# Mutating a minibinder against a putative viral acyltransferase

The target was a putative acyltransferase of viral origin.

Target sequence: MIIKVPEKDLHIIWNEVEPLIKKALDDCYTSDDILKGLIKNNFQLFISWNNKVESAVVTEVAQYPQKKVCRYFLAGGSNMNNWLEPIQQEIEKFAKLNQCQSIEVAGRKGWARKLKGYEQKIYLFSKEI

Starting binder sequence: PGTRVLVEAEYVVRVRLRDGRVRTERGSASHVIVDDEDLDEQHQAFLAIVALLQIRKRVEREVARRARLLSHRFKAVVLVNGRFADYLKAGN

The two are predicted to dock like this:
């Protein structure tokens, strides 16, 4: 079962969600940064339930000057075949209701192998200074 | 005004005995969540998941108590195959 978590109730579910998100973090964010963003409505949290909280997906609605997009920001969990397609359907429904014109995923090769109907648009290059 | 979500769930506990046999114990439990606000259907569905989680935690604690009482080691896996039973909007 897939549900979008209401921001007022994040604290109720956070202990189940944080371990899943923590595994997906990079060096740019901590789990507390994600929680703060969820409380401020800068992110959305979707979860799947299968005898437990099995996955958590964090999205972001981004407004570019010429288009509005919904972005997969983080995803963590186990047994991906159980929840990947249903959670995509719920995120697409949310994106359409919020007048998003497209859905995008930033940066991870593993996502490209698992997502249907997505085109690779850009590469991101990085250099330490 | 207000919201009441009642969840009834069936659960399965698998207990590994010292001799290696696995026993399956089945049960049912319920949990209710009450909120002062008139929550929409999506929010009520979220509270149903929270109720299922509370049922699982309650069953896990009971299994742990039985393990300590029996003074032997066993490993139990608690599975809650909760269905969204009927949930009720609070009418009070």
């Amino acid at each position: 079962m897939i549900i979008k978590v209401p921001e007022k109730d994040l604290h109720i579910i956070w202990n189940e969600v944080e371990p899943l998100i923590k595994k997906a973090l990079d060096d740019c964010y901590t789990s507390d940064d994600i929680l703060k963003g969820l409380i401020k409505n800068n992110f959305q949290l979707f979860i799947s339930w299968n005898n437990k909280v099995e996955s958590a997906v964090v999205t972001e609605v981004a407004q570019y000057p010429q288009k509005k997009v919904c972005r997969y920001f983080l995803a963590g969990g186990s047994n991906m075949n159980n929840w990947l397609e249903p959670i995509q359907q719920e995120i697409e429904k949310f994106a359409k209701l919020n007048q998003c014109q497209s859905i995008e995923v930033a940066g991870r090769k593993g996502w490209a192998r698992k997502l249907k109907g997505y085109e690779q648009k850009i590469y991101l290059f990085s250099k330490e200074i | 005004p207000g919201t009441r979500v009642l969840v009834e769930a069936e659960y399965v506990v698998r207990v590994r005995l010292r001799d290696g046999r696995v026993r399956t114990e089945r049960g049912s439990a319920s949990h209710v969540i009450v909120d002062d606000e008139d929550l929409d259907e999506q929010h009520q569905a979220f509270l149903a998941i929270v109720a299922l989680l509370q049922i699982r935690k309650r069953v896990e604690r009971e299994v742990a108590r039985r393990a300590r009482l029996l003074s032997h080691r066993f490993k139990a896996v608690v599975l809650v195959n909760g269905r969204f039973a009927d949930y009720l909007k609070a009418g009070n």

All structures here were computed, and every change in binding reflects how a structure prediction model rated the interface, not a measurement.

## The binder's loops, helix and third strand

The first candidate was E37P+N81Y, in the binder's loops. E37 had formed a salt bridge with the target's K8, while N81 had no regular partner on the target. Predicted binding was weaker, and the model could not place the binder with confidence. Losing the charge pair or stiffening the loop with proline may have hurt, though N81Y could also have contributed.

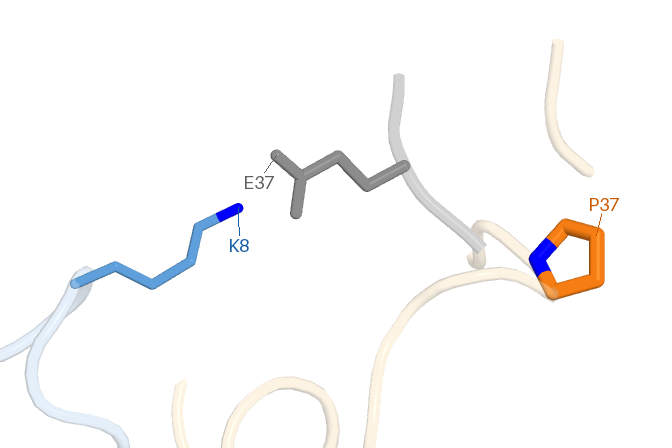
E37P beside target K8, overlaid on the earlier pose, with the old side chain in gray, the new in orange and the target's residues in blue. The close-ups each come from a single predicted structure, whose polar contacts are dashed; the discussion ignores those that don't recur across predictions.

F46I+L52K changed the binder's helix, where F46 had nestled among the target's I3, V5, P6, D9 and I13, and L52 had rested on its W49. This candidate scored below the starting design and had no reliable binding position. Shrinking one hydrophobic side chain and making another charged probably suited this largely nonpolar surface poorly.

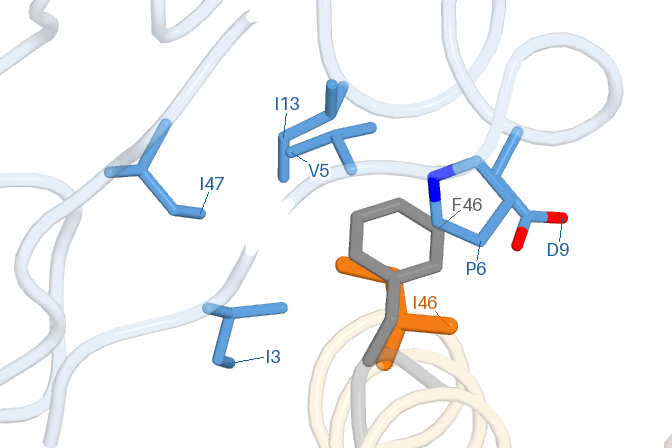
F46I among target I3, V5, P6, D9, I13 and I47.

F74L replaced a residue in the binder's third strand that had no consistent contact with the target. It was predicted to bind far more tightly and became the running best. L74 made no such contact either, but the interface shifted. The binder's K89 gained a backbone hydrogen bond to target W49, and its A90 settled against the same tryptophan. Binder R56 traded a hydrogen bond to the backbone of target N51 for a salt bridge with target E16. Leucine may have acted indirectly, by adjusting how the binder's helix and strands sat together.

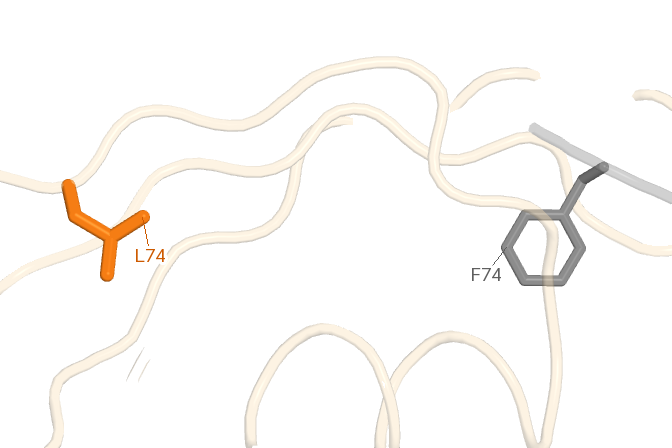
F74L, with the old binder overlaid on the new pose and no target residue near enough to draw.

## The fourth strand and the helix face

K89R+G91S altered the binder's fourth strand, where the backbones of K89 and G91 had hydrogen-bonded to target W49 and N51, respectively. It came out far behind the running best in the prediction. The model found no convincing arrangement of the complex, so neither mutation could be singled out.

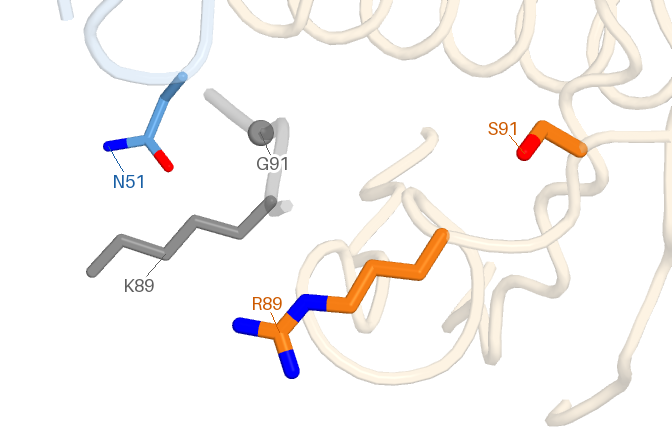
K89R+G91S near target N51, overlaid on the earlier pose.

In F46A+R56S, the binder gave up the ring lying across the target's I3, V5, P6, D9 and I13, along with the arginine paired with target E16. The pair was predicted to diminish binding. Of those partners, A46 reached only P6, and S56 held none. Binder H43 also lost its hydrogen bond to target D9. A few new contacts nearby apparently could not make up for the missing bulk and charge.

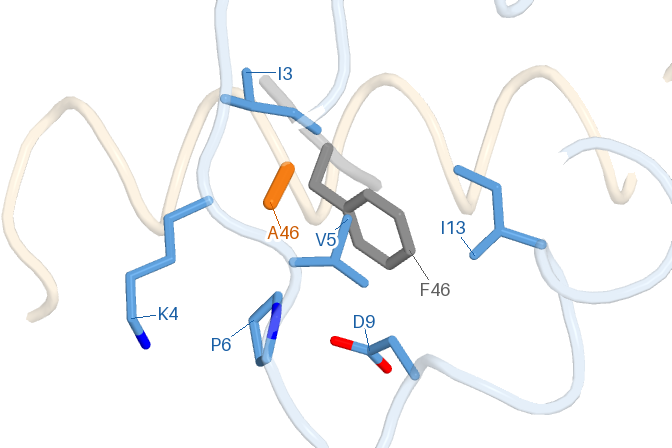
F46A with target I3, K4, V5, P6, D9 and I13.

Next came Q42F+K89R. Binder Q42, on the helix, had lain against target I3 and K4, while K89 supplied the backbone bond to target W49. Predicted binding was much weaker, and the binder's placement became uncertain. K89R had now appeared in two large losses, but never alone, so the bulky phenylalanine remained a suspect too.

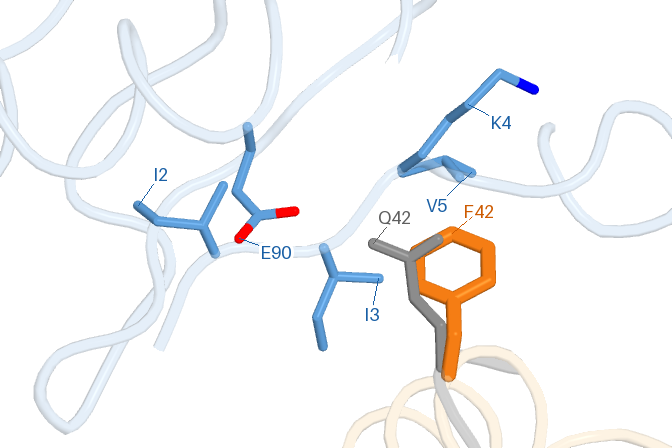
Q42F with target I2, I3, K4, V5 and E90.

D35R+Q42M reversed the charge of a second-strand residue that had paired with target K8, and replaced the glutamine on target I3 and K4. It scored above the running best, and both mutations were carried forward. R35 formed a salt bridge with the target's D9 instead, while M42 kept the glutamine's partners. The adjacent K8 and D9 offered a partner for either charge, and methionine may have suited the nonpolar I3, but the two effects were not separated.

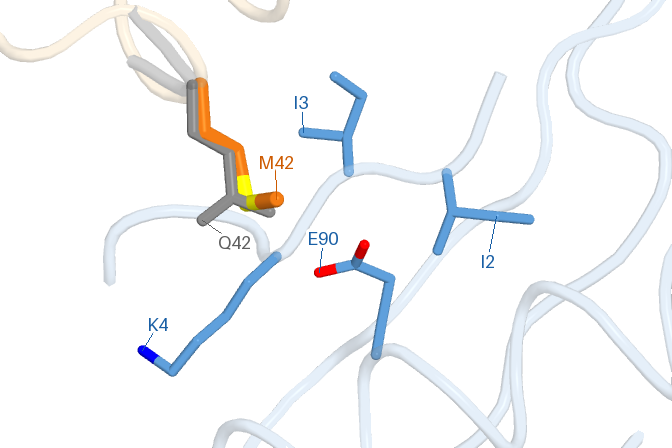
Q42M with target I2, I3, K4 and E90.

## Around the target's N51 and N-terminal strand

G91S, on its own, added a side chain where the binder's backbone had bonded to that of target N51. The candidate was predicted to bind more weakly. S91 only grazed target W49 and N51, and the binder's K89 and A90 let go of W49. Binder R56 returned to N51, leaving target E16 to binder K57. In this setting, serine seemed to disturb the seating of the fourth strand.

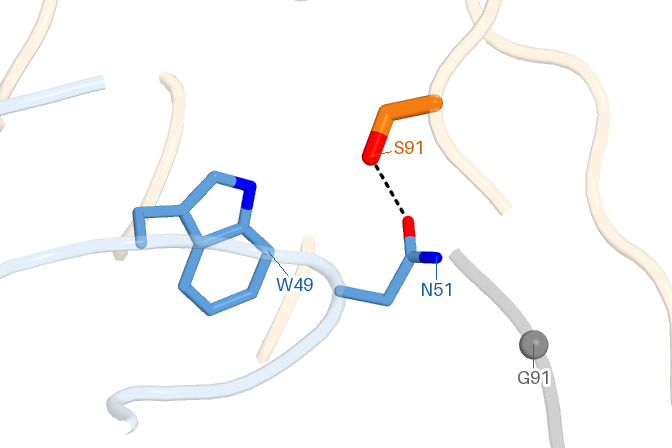
G91S near target W49 and N51, with the old binder overlaid on the new pose.

T24V+M42N combined a second-strand position that had no lasting target contact with the methionine resting on target I3 and K4. It came out behind in the prediction. N42 lay against K4 and hydrogen-bonded to its backbone, but no longer leaned on I3. Farther away, binder K89 and A90 lost target W49, and binder R56 lost target E16. Those distant losses may have mattered more than the local exchange.

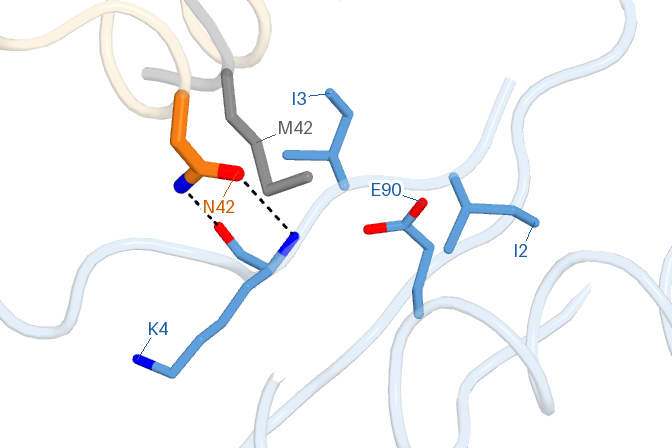
M42N with target I2, I3, K4 and E90.

D86F+G91S changed two fourth-strand residues: D86, which had just brushed target M1, and the glycine bonded to target N51. It scored far below the running best. With no dependable model of the complex, there were no new contacts to explain the drop.

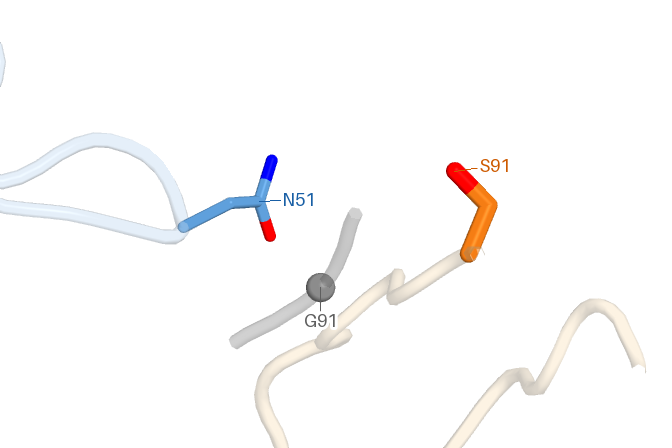
G91S near target N51, overlaid on the earlier pose.

M42S+D86I shortened the binder side chain on target I3 and K4 and replaced the aspartate at the edge of target M1. Predicted binding was far weaker, and the model again failed to settle on a placement. Lost packing at position 42, lost charge at 86, or both could have been responsible.

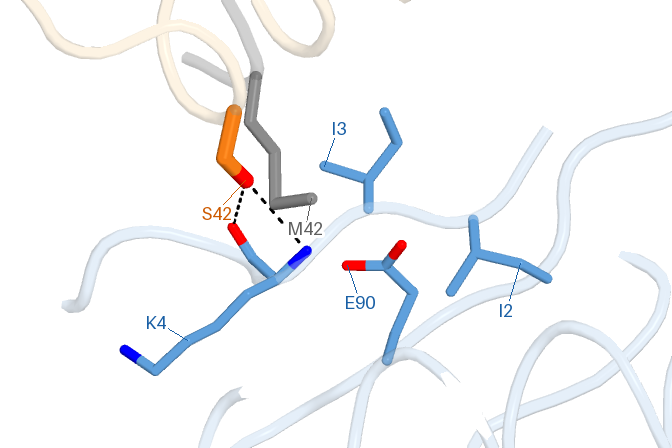
M42S with target I2, I3, K4 and E90.

D86F was then tested alone, swapping the aspartate that skimmed target M1 for an aromatic ring. It was predicted to diminish binding sharply, leaving no trustworthy pose. This mutation was therefore enough to cause a large loss in this version of the binder, though the aspartate's faint contact did not explain why.

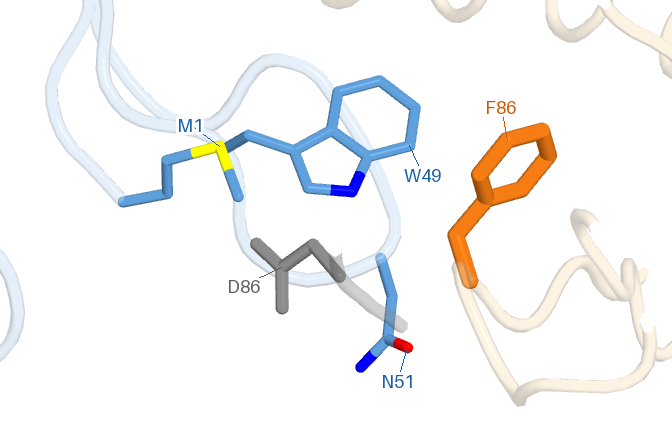
D86F near target M1, W49 and N51, overlaid on the earlier pose.

V12E+M42N put a charge on the binder's first strand, where V12 had no regular target contact, and again replaced the methionine on target I3 and K4. The pair came out ahead in the prediction and became the running best. E12 did not engage the target, and N42 again lay against K4 and bonded to its backbone. Since M42N had lost ground alongside T24V, the difference presumably lay with the accompanying mutations, through an effect the contacts did not reveal.

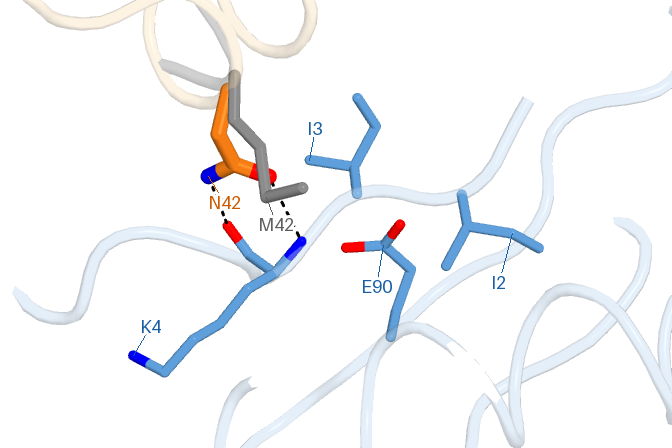
M42N beside target I2, I3, K4 and E90.

## Contacts with the target's M1 and W49

On this new background, G91S once more replaced the glycine whose backbone paired with target N51. The candidate scored far below the running best. S91 made only glancing contact with target W49, N50 and N51. Binder K89 lost its bond to W49, and binder R56 moved from target E16 to N51. As before, the fourth strand appeared to have loosened.

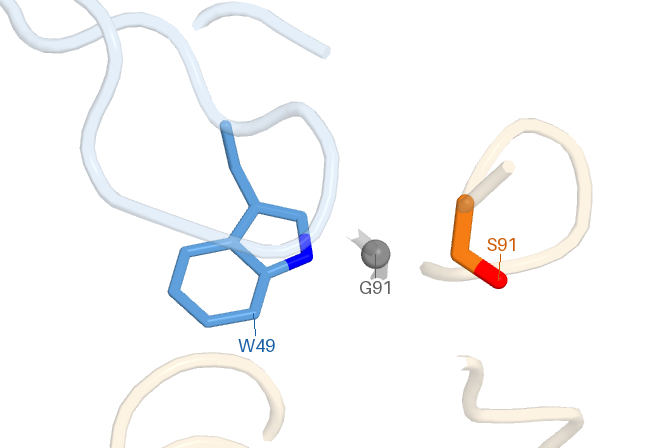
G91S near target W49, with the old binder overlaid on the new pose.

A45G+L52D altered two binder helix residues with only light contacts, A45 with target M1 and I3, and L52 with target W49. It was predicted to bind much more weakly, and its position on the target was unresolved. Glycine tends to destabilize helices, and a charge beside the tryptophan may have been unwelcome, as L52K had also suggested. Neither change at 52 was tested alone.

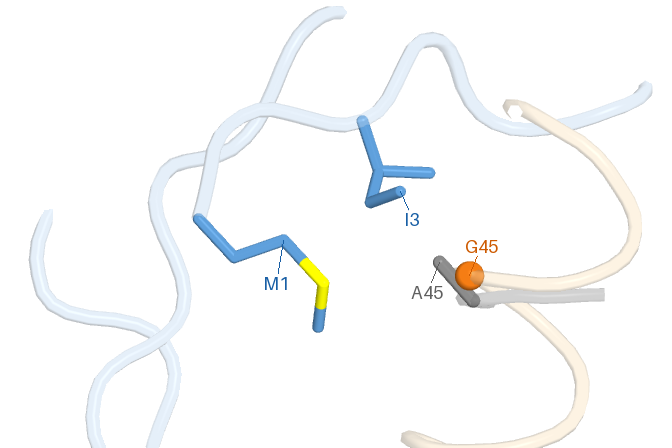
A45G with target M1 and I3.

D86F returned, again replacing the aspartate that brushed target M1, now in a binder carrying E12 and N42. Predicted binding was about unchanged, and the mutation was not kept. F86 rested against M1, a reasonable nonpolar pairing that brought no clear gain. Its contrast with the earlier D86F candidate showed how much an outcome could depend on the rest of the sequence.

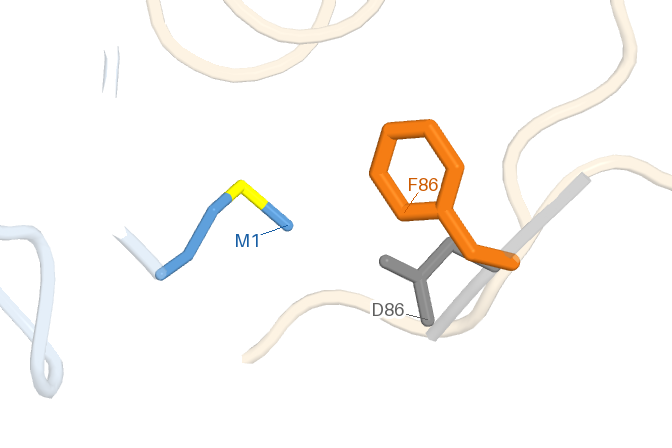
D86F beside target M1.

L88Y enlarged a fourth-strand leucine that had sat against target M1. It came out far behind in the prediction. Y88 still reached M1, but the backbone bonds from binder K89 and G91 to target W49 and N51 were both gone. Making room for the larger ring may have pushed the strand out of line.

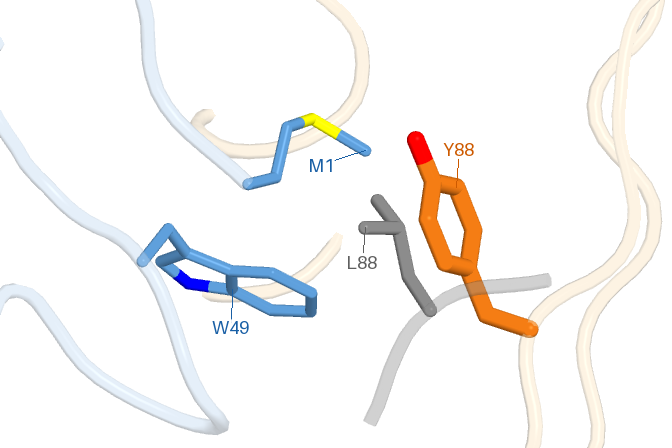
L88Y with target M1 and W49.

D86F+G91S was also revisited, changing the binder's light contact with target M1 and its backbone partner for target N51. It scored about level with the running best, which stayed in place. F86 lay against M1, while S91 kept the backbone bond to N51 and also nestled against that residue. Serine could therefore fit here, perhaps because F86 helped hold the strand in this background.

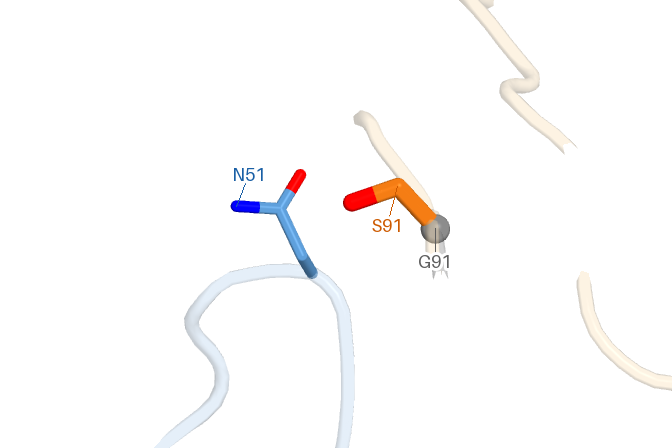
G91S beside target N51.

L53F+L88N replaced two binder leucines, one on the helix against target E16 and W49, the other on the fourth strand against target M1. Predicted binding was much weaker. F53 kept the same partners, but N88 lost M1, and the backbone bonds from binder K89 and G91 disappeared. The resemblance to L88Y suggested that position 88 was involved, although an effect of F53 could not be excluded.

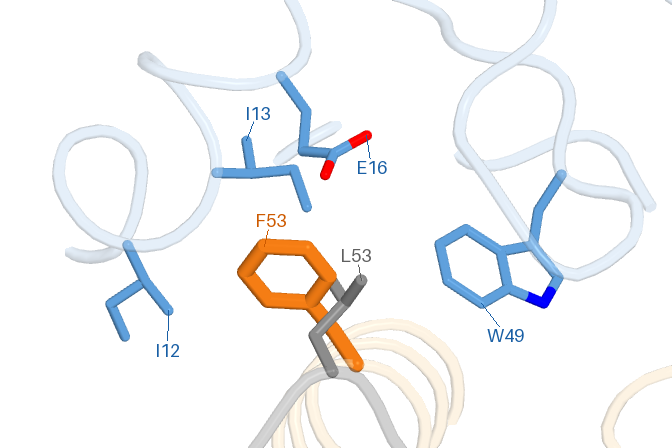
L53F with target I12, I13, E16 and W49.

## The interface as a whole

The best design carried V12E+D35R+Q42N+F74L relative to the start. It was predicted to bind far more tightly than the starting binder, with a confidently modelled interface.

Final binder sequence: PGTRVLVEAEYEVRVRLRDGRVRTERGSASHVIVRDEDLDENHQAFLAIVALLQIRKRVEREVARRARLLSHRLKAVVLVNGRFADYLKAGN

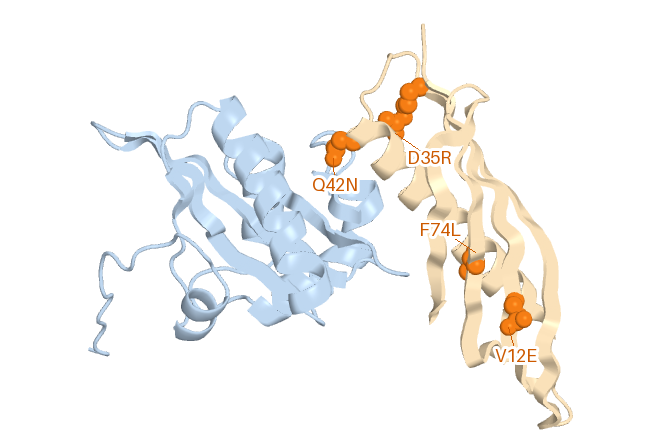
The final complex, with the target in pale blue, the binder in pale orange and side chains that differ from the start as orange spheres.

The predictions favored a hydrophobic helix face on the binder: a large aromatic F46 over the target's I3, V5, P6, D9 and I13, with aliphatic I49, V50 and L53 covering the target's I3, I12 and W49. Around it, binder R35, E37 and R56 met opposite charges on target D9, K8 and E16, while binder H43 hydrogen-bonded to D9. Position 42 could take methionine or asparagine against target K4, depending on the accompanying mutations.

They also favored a well-seated fourth strand, with leucine at binder position 88 on target M1, A90 on target W49, and backbone bonds from binder 89 and 91 to target W49 and N51. Glycine was the safer residue at 91. Positions away from the interface mattered too, as the large predicted gain from leucine at 74 showed.

The changes to avoid, on these predictions, were those that unseated that strand, including tyrosine at 88 and serine alone at 91. Smaller residues at 46, glycine at 45, a charge at 52, proline at 37, asparagine at 88 and arginine at 89 also looked unfavorable, although each was seen only alongside another mutation.